How can a small helical protein grip a surface where aromatic and aliphatic side chains lie right beside charged ones? It has to cover the greasy groups closely without stranding a charge away from water or a partner. That is the problem posed by this largely helical site on a STAS/SEC14 domain-containing protein from Methanosarcinaceae.

Target sequence: MIEIMPGLPENVVAAVANGKITGEDYEKVLIPAIEDKIRTQGKIRMLYQLGPNFTGFTYNAMWDDAKVGIWHLTAFEKIAVVSDVDWIIDAVKVFKFAIPCPVKTFRNKEFAEAKAWISE

Starting minibinder, 69 residues: SHEPYRVLLDQLDIAFDIAMAQGLKKKREFADVFRDVLRSLEREVADDPELAREVRRRIEARIDELLNQ

A model of the two together, with the target as the first chain:
């Protein structure tokens, strides 16, 4: 399940992934939230908290769209990834090379730092 | 379950393609990072030999692609 967090600046999409993440979570919650923010804000930032029960990205269409229409990735100004899951933190090291904006990782205990950084 | 790692492997392949399309400036650095991350994934799935071999195969193929262009 993906839920959108309140309490961040208007140009920020803040989401938390809890439990198993499905293609519907991406299609019905995350992608629409990102697209709505891009439409209204132009350039956006993302704070994404990924928990220990996170099962990865089961819906590859988001990345396929990014590969074909690379402009989706250029809408992001900053990305913060918050997780205690080591393989997620490691995976972000590779994703940094594909994403044209600053990407930083934070542990769950560093959530306040992630909010401050993404709001700068 | 190793299903999250299978999805991650596919996502890392896509990220590799996007990075290459954007014109990498530090190919050696990217190769080192990509190799290290996938070797870490290979260790996480060591009890599934078929998946571990798939991870190793992708490491070797992608590194060869990057460095032999």
């Amino acid at each position: 399940m993906i839920e959108i967090m309140p309490g961040l600046p208007e140009n920020v999409v803040a989401a938390v992934a809890n439990g198993k993440i499905t293609g519907e979570d991406y299609e019905k919650v995350l992608i629409p939230a990102i697209e709505d923010k891009i439409r209204t804000q132009g350039k956006i930032r993302m704070l994404y908290q990924l928990g220990p029960n996170f099962t990865g990205f089961t819906y590859n269409a988001m990345w396929d769209d990014a590969k074909v229409g690379i402009w989706h990735l250029t809408a992001f100004e900053k990305i913060a990834v918050v997780s205690d899951v080591d393989w997620i933190i490691d995976a972000v090291k590779v994703f940094k090379f594909a994403i044209p904006c600053p990407v930083k990782t934070f542990r769950n205990k560093e959530f306040a730092e992630a909010k401050a950084w993404i709001s700068e | 379950s190793h299903e999250p790692y299978r999805v991650l492997l596919d996502q890392l392949d896509i990220a590799f393609d996007i990075a290459m399309a954007q014109g990498l400036k530090k190919k050696r650095e990217f190769a080192d990072v990509f190799r290290d991350v996938l070797r870490s994934l290979e260790r996480e799935v060591a009890d599934d030999p078929e998946l571990a071999r798939e991870v190793r195969r992708r490491i070797e193929a992608r590194i060869d692609e990057l460095l032999n262009q």

All structures and binding outcomes here are computed, not measured.

The binder starts with two helices against the site. Helix 1 runs from target Trp87 past Phe95 to Ala98, while helix 2 meets target Asp90, Lys93, Val94 and Phe97. Each mutant is made from, and compared with, the current lead, the best design up to that point.

## Mutant 1

What happens when both helices change, with p.Val7Ala/p.Asp10Lys/p.Ile14Val/p.Glu29Arg?

Prediction: Binding is about the same, and the starting design remains the current lead. Binder Ala7 settles against target Met62, but shortening Ile14 gives up target Trp63. The binder's new Lys10 and Arg29 only graze target Tyr59 and Phe97, respectively. Small gains and losses may cancel.

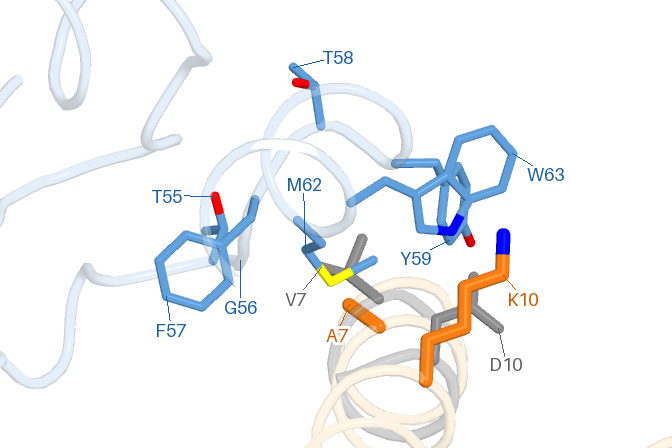
The p.Val7Ala/p.Asp10Lys substitutions near target Phe57, Tyr59 and Met62, with old side chains gray, new ones orange and target residues blue. In every panel, a dashed line is a polar contact in that particular model; some don't hold up in repeat predictions, and the text doesn't count them.

## Mutant 2

How does the binder respond to two aliphatic replacements, p.Tyr5Leu/p.Glu29Val?

Prediction: Binding is expected to be much stronger, and this becomes the current lead. Both positions keep their partners, Leu5 against target Trp87 and Val29 against target Phe97. Elsewhere, binder Ser40 and Leu41 close in on Trp87, and binder Asp36 forms a salt bridge with target Lys93, although helix 2 loses some contact with target Val94 and Phe97. This pair alone cannot tell us which substitution matters.

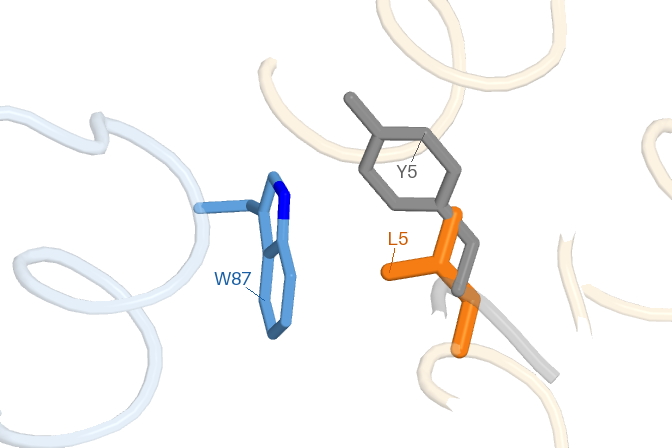
The p.Tyr5Leu substitution beside target Trp87.

## Mutant 3

What if p.Leu5Tyr alone restores the tyrosine?

Prediction: The mutant comes out far behind in the prediction, so Leu5 stays. Either side chain reaches target Trp87 from helix 1, so the contacts do not explain the gap. Leucine may fit the indole ring more comfortably in this particular arrangement of the helices.

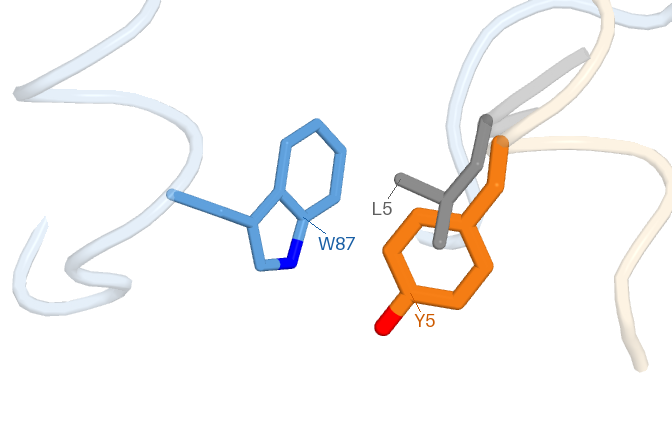
The p.Leu5Tyr substitution beside target Trp87.

## Mutant 4

And what of the other reversal, p.Val29Glu?

Prediction: Computed binding hardly changes, and the current lead keeps Val29. Glutamate also lies against target Phe97, presumably through its methylene groups, and binder Val33 regains that ring. Together, the two reversals point to Leu5 as the source of the earlier gain.

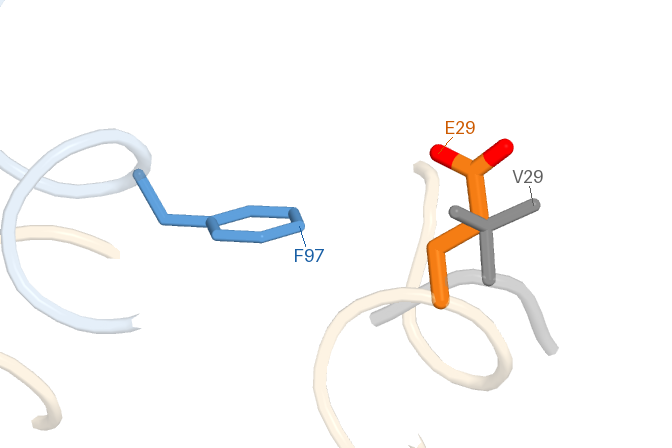
The p.Val29Glu substitution next to target Phe97.

## Mutant 5

Where does p.His2Ser/p.Leu5Phe/p.Val33Glu/p.Ser40Asp leave the design?

Prediction: The combination is predicted to diminish binding and is dropped. Binder Ser40 had hydrogen-bonded to target Asp90; Asp40 instead sets one negative charge beside another. Binder Glu33 keeps target Lys93 but loses Val94, and the salt bridge from binder Asp36 disappears. Binder Phe5 still meets target Trp87, while position 2 stays off the interface. Repulsion is a plausible cause, though no substitution is isolated.

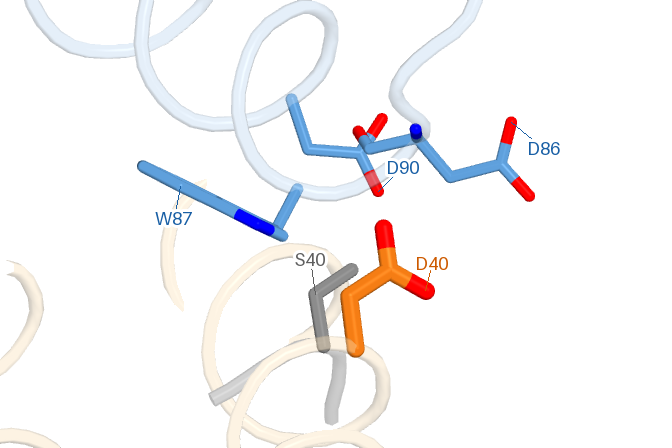
The p.Ser40Asp substitution among target Asp86, Trp87 and Asp90.

## Mutant 6

What follows from remodelling helix 2 with p.Phe30Asp/p.Asp36Gln/p.Ser40Phe/p.Leu41Tyr?

Prediction: Modelled binding is much weaker, and the current lead stands. The mutant cannot be placed reliably, so we must reason from the old contacts. Aspartate replaces a ring that covered target Val94 and Phe97, glutamine removes the charge paired with target Lys93, and two bulky aromatics arrive near target Trp87, one replacing a hydrogen-bonding serine. Any of these could hurt.

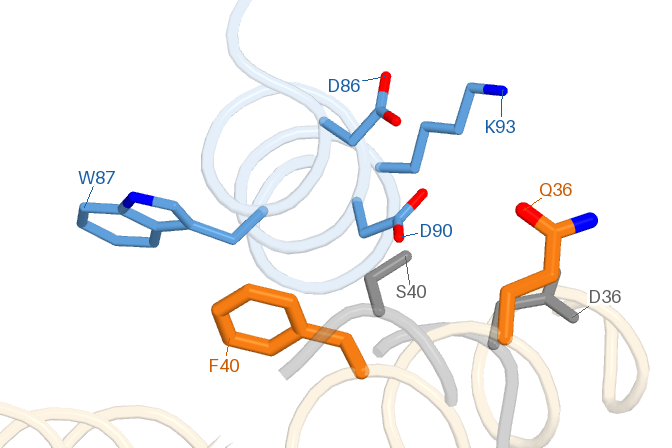
The p.Ser40Phe/p.Asp36Gln substitutions with target Asp86, Trp87, Asp90 and Lys93.

## Mutant 7

What do two conservative changes, p.Leu8Met/p.Asp36Glu, do?

Prediction: They are predicted to diminish binding sharply, and neither is kept. In the current lead, Leu8 nestles among target Trp87, Ala91 and Phe95, while Asp36 pairs with target Lys93 close to the like charge of Asp90. Longer side chains might disturb either spot, but there is no trustworthy model of the new complex to show how.

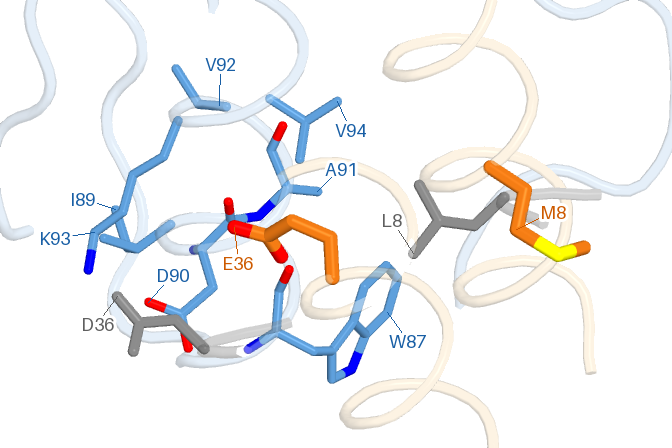
The p.Leu8Met/p.Asp36Glu substitutions, overlaid on the earlier pose, near target Trp87, Asp90, Ala91 and Lys93.

## Mutant 8

What is the effect of a smaller side chain on helix 2, p.Val33Ala?

Prediction: This mutant comes out ahead in the prediction and becomes the current lead. Alanine touches target Lys93 and Val94 just as valine did, and binder Asp36 and Val37 now rest against target Asp90 and Ala91, respectively. Less bulk may let the helix sit closer, and alanine also suits helices better than beta-branched valine does.

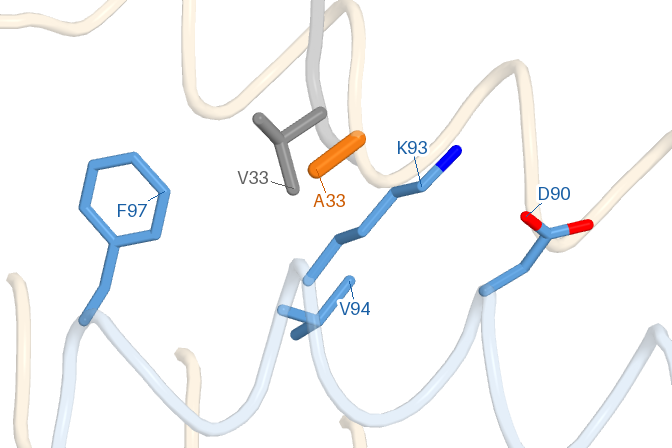
The p.Val33Ala substitution facing target Lys93 and Val94.

## Mutant 9

How does p.Leu8Met fare on its own?

Prediction: It comes out about level, so Leu8 is retained. Methionine, similarly hydrophobic, occupies the same space among target Trp87, Ala91 and Phe95. That casts suspicion on p.Asp36Glu in mutant 7, although the pairing, or the valine then at binder position 33, could also have mattered.

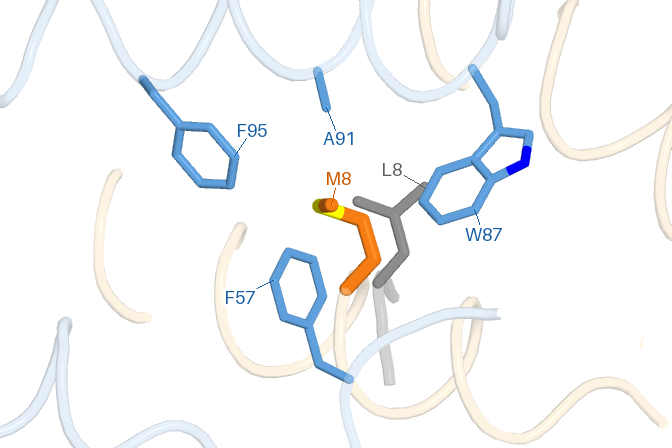
The p.Leu8Met substitution among target Phe57, Trp87, Ala91 and Phe95.

## Mutant 10

What if p.Gln11Met exchanges an amide for a thioether on helix 1?

Prediction: Binding is predicted to be far weaker, and Gln11 stays. Methionine keeps target Phe95 but trades Tyr59 for Met62. Binder Val7 picks up both of those latter residues, while binder Pro4 leaves target Thr55 and binder Ile18 leaves target Trp63. This reshuffling may be costly in the present setting, but the contacts offer no clear cause.

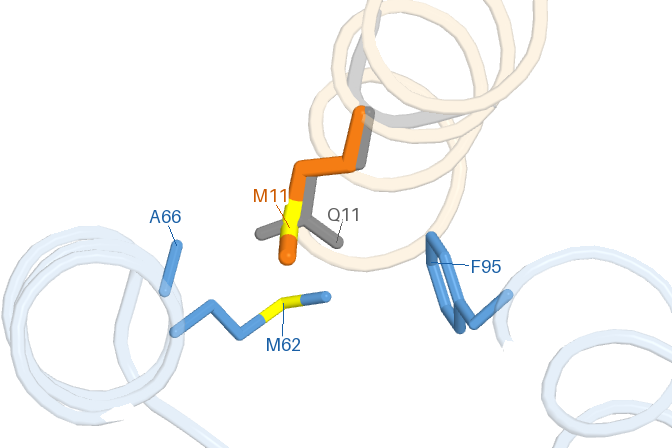
The p.Gln11Met substitution near target Met62, Ala66 and Phe95, with the old binder overlaid on the new pose.

## Mutant 11

What does a positive charge at the end of helix 1, p.Gln22Arg, bring?

Prediction: Expected binding is essentially unchanged, as is the current lead. Glutamine only brushed target Phe97 and Ala98, and arginine only brushes Ala98 and Pro100. The binder shifts, gaining contact with target Tyr59 and Met62 while losing some with Thr55, Trp63 and Ala91, apparently an even exchange.

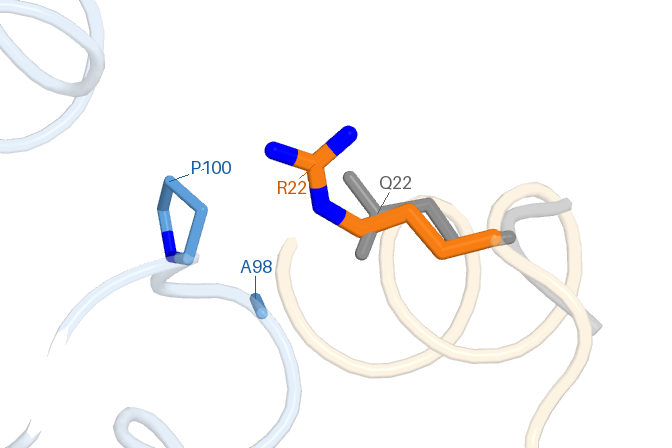
The p.Gln22Arg substitution near target Ala98 and Pro100, with the old binder overlaid on the new pose.

## Mutant 12

How does the site respond when p.Ser40Ile puts hydrocarbon in place of a hydroxyl?

Prediction: The mutant falls far behind in the prediction and is set aside. Binder Ser40 fits against target Trp87 while hydrogen-bonding to Asp90. Isoleucine cannot make that bond and needs more room. With no dependable placement for the mutant, either explanation remains possible.

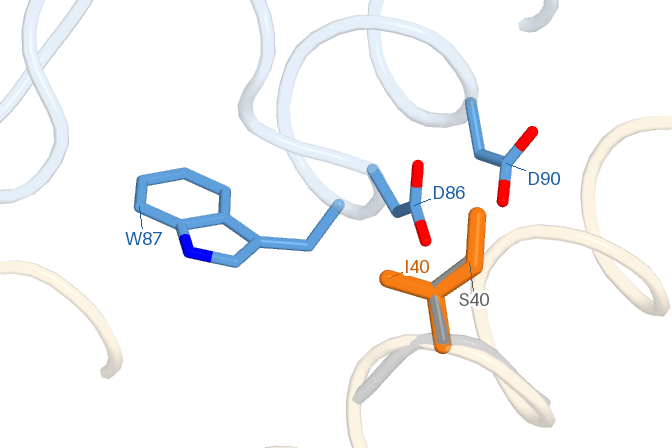
The p.Ser40Ile substitution, overlaid on the earlier pose, by target Asp86, Trp87 and Asp90.

## Mutant 13

What about a long, flexible side chain, p.Ala33Met?

Prediction: Computed binding is much weaker, with no convincing bound arrangement, so Ala33 stays. At this position facing target Lys93 and Val94, alanine has now outranked both valine and methionine. The likely reading is that there is little room between the binder's helix and the target's.

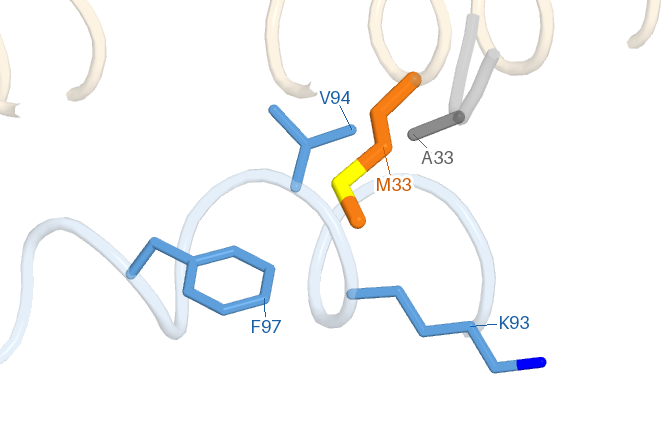
The p.Ala33Met substitution with target Lys93, Val94 and Phe97.

## Mutant 14

What comes of p.Pro4Asn, near the start of helix 1?

Prediction: The two designs are roughly tied, and Pro4 remains. Proline rested on target Thr55; asparagine hydrogen-bonds to that residue's backbone and touches Gly56, while binder Ile18 loses target Trp63. A hydrogen bond at the rim may earn little because water can supply one too.

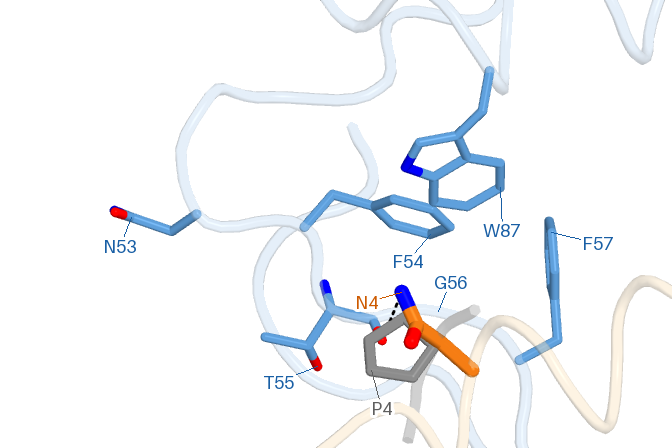
The p.Pro4Asn substitution beside target Thr55, Gly56 and Phe57.

## Mutant 15

How do the substitutions in p.Leu5Tyr/p.Gln11Met/p.Ile14Gly/p.Gln22Arg behave together?

Prediction: They are predicted to boost binding, and all four enter the current lead. Glycine gives up the contacts that binder Ile14 made with target Tyr59, Trp63 and Lys67, and the binder shifts. Its Met11 now lies against target Ala66 and Phe95, its Arg22 against Pro100, and its Val7 against Tyr59 and Met62. Binder Tyr5 still meets target Trp87.

Singly, Tyr5 and Met11 were strongly unfavorable and Arg22 was neutral. Removing the side chain at position 14 may permit a seating that suits them, but Gly14 is not tested alone, so the credit belongs to the combination.

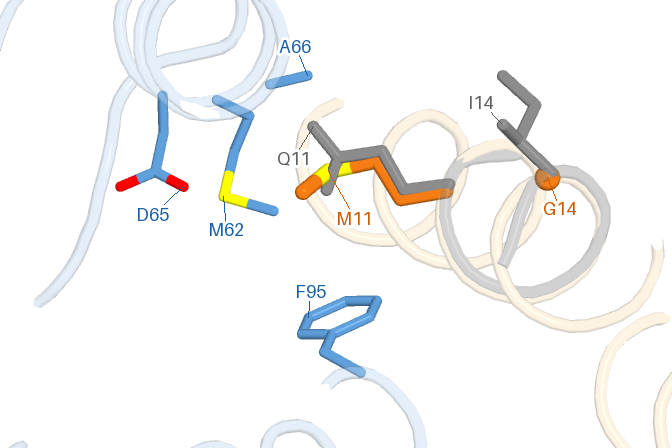
The p.Gln11Met/p.Ile14Gly substitutions near target Met62, Ala66 and Phe95, with the old binder overlaid on the new pose.

## Mutant 16

What happens when p.Val37Ala shortens another valine on helix 2?

Prediction: Modelled binding is weaker, so Val37 is kept. Valine sat against target Asp90 and Ala91, whereas alanine scarcely reaches Asp90 and Val94. Helix 1 contacts also rearrange around target Trp63. Unlike position 33, one turn away, this position seems to need the bulk to span the gap.

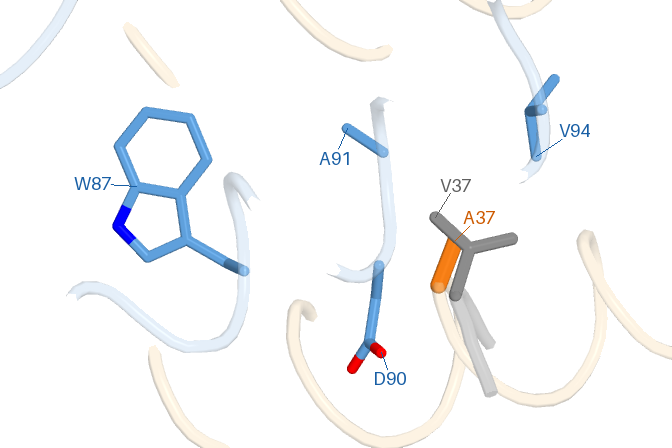
The p.Val37Ala substitution facing target Trp87, Asp90, Ala91 and Val94.

## Mutant 17

What do the different hydrophobic shapes of p.Met11Ile/p.Phe30Trp produce?

Prediction: The pair comes out far behind in the prediction and is not adopted. Binder Ile11 keeps target Ala66 and Phe95, and binder Trp30 keeps target Val94 and Phe97, even adding a hydrogen bond to the Val94 backbone. However, binder Leu8 and Leu12 both lose target Phe95. Either new shape might lever those leucines off the ring.

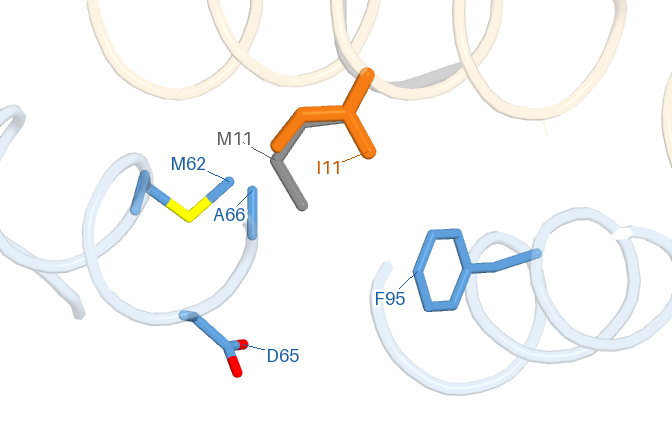
The p.Met11Ile substitution among target Met62, Asp65, Ala66 and Phe95.

## Mutant 18

How does helix 1 fare with p.Glu3Gln/p.Leu8Glu/p.Leu12Ile/p.Arg22Lys?

Prediction: Binding is expected to be far weaker, no reliable complex emerges, and the current lead holds. The main suspect is Glu8, a charge where leucine lay among target Met62, Trp87 and Phe95. Yet the old Leu12 covered target Val94 and Phe95, and Arg22 met target Pro100, so those changes may contribute. Binder Glu3 had only skimmed target Tyr59.

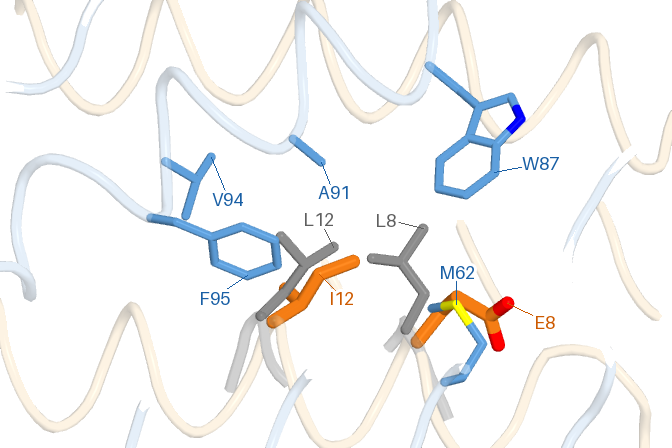
The p.Leu8Glu/p.Leu12Ile substitutions, overlaid on the earlier pose, near target Met62, Trp87, Val94 and Phe95.

## Mutant 19

What should we expect from p.Pro4Glu/p.Leu8Val/p.Val29Trp/p.Ala33Trp?

Prediction: The set is predicted to diminish binding greatly and is discarded. Its placement is uncertain, but tryptophan at binder position 33 probably crowds target Lys93 and Val94, and Val8 may fall short of leucine's hydrophobic partners. The binder's contacts from Pro4 to target Phe57 and Thr58, and from Val29 to target Phe97, could also suffer.

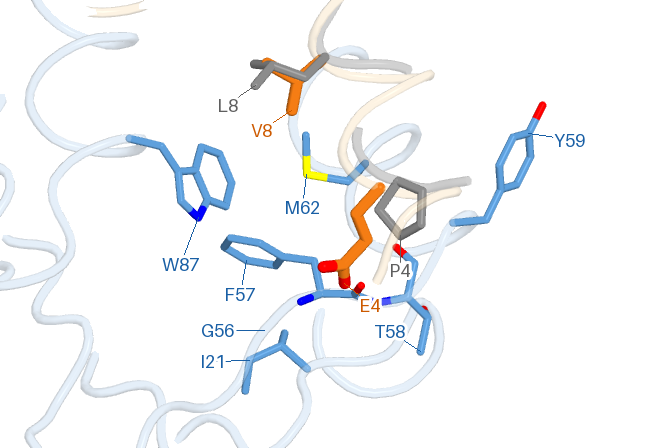
The p.Leu8Val/p.Pro4Glu substitutions, overlaid on the earlier pose, near target Phe57, Thr58, Met62 and Trp87.

## What the target asks of a binder

The best design overall is mutant 15, whose predicted binding is much stronger than that of the start and whose interface is modelled with confidence. It differs from the start by p.Gln11Met/p.Ile14Gly/p.Gln22Arg/p.Glu29Val/p.Val33Ala.

Final sequence: SHEPYRVLLDMLDGAFDIAMARGLKKKRVFADAFRDVLRSLEREVADDPELAREVRRRIEARIDELLNQ

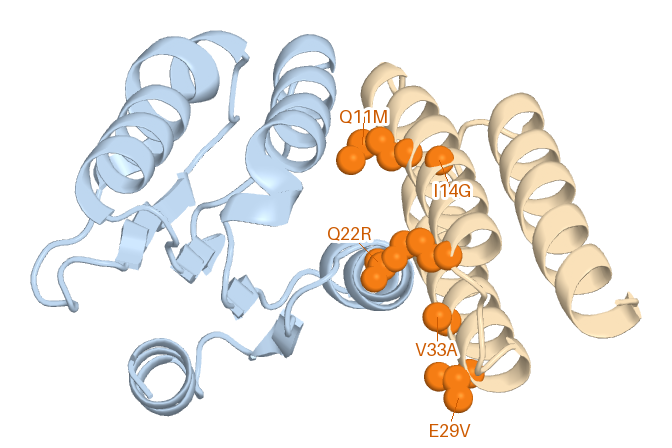
The whole final complex, with the target pale blue, the binder pale orange and side chains that differ from the start as orange spheres.

The predictions favor a hydrophobic center. On helix 1, binder Leu8, Met11, Leu12 and Ala15 surround target Phe95, and position 8 also accepts methionine as a single change. On helix 2, binder Phe30 and Phe34 cover target Val94, with Phe30 also reaching target Phe97. Some preferences depend on context: Tyr5 and Met11 do well in combination with Gly14 and Arg22, whereas leucine and glutamine are preferred at positions 5 and 11 in earlier leads.

Along the target's charged stretch, the predictions favor closely matched sizes: a small alanine at binder position 33, a fuller valine at 37, a serine at 40 to hydrogen-bond with target Asp90, and an aspartate at 36 to pair with target Lys93. Binder positions 4, 22 and 29 tolerate the single substitutions tried. The changes to avoid are bulk at 33 or 40 and trimming at 37, along with, on the less direct evidence of combined substitutions, negative charge at 8, 30 or 40.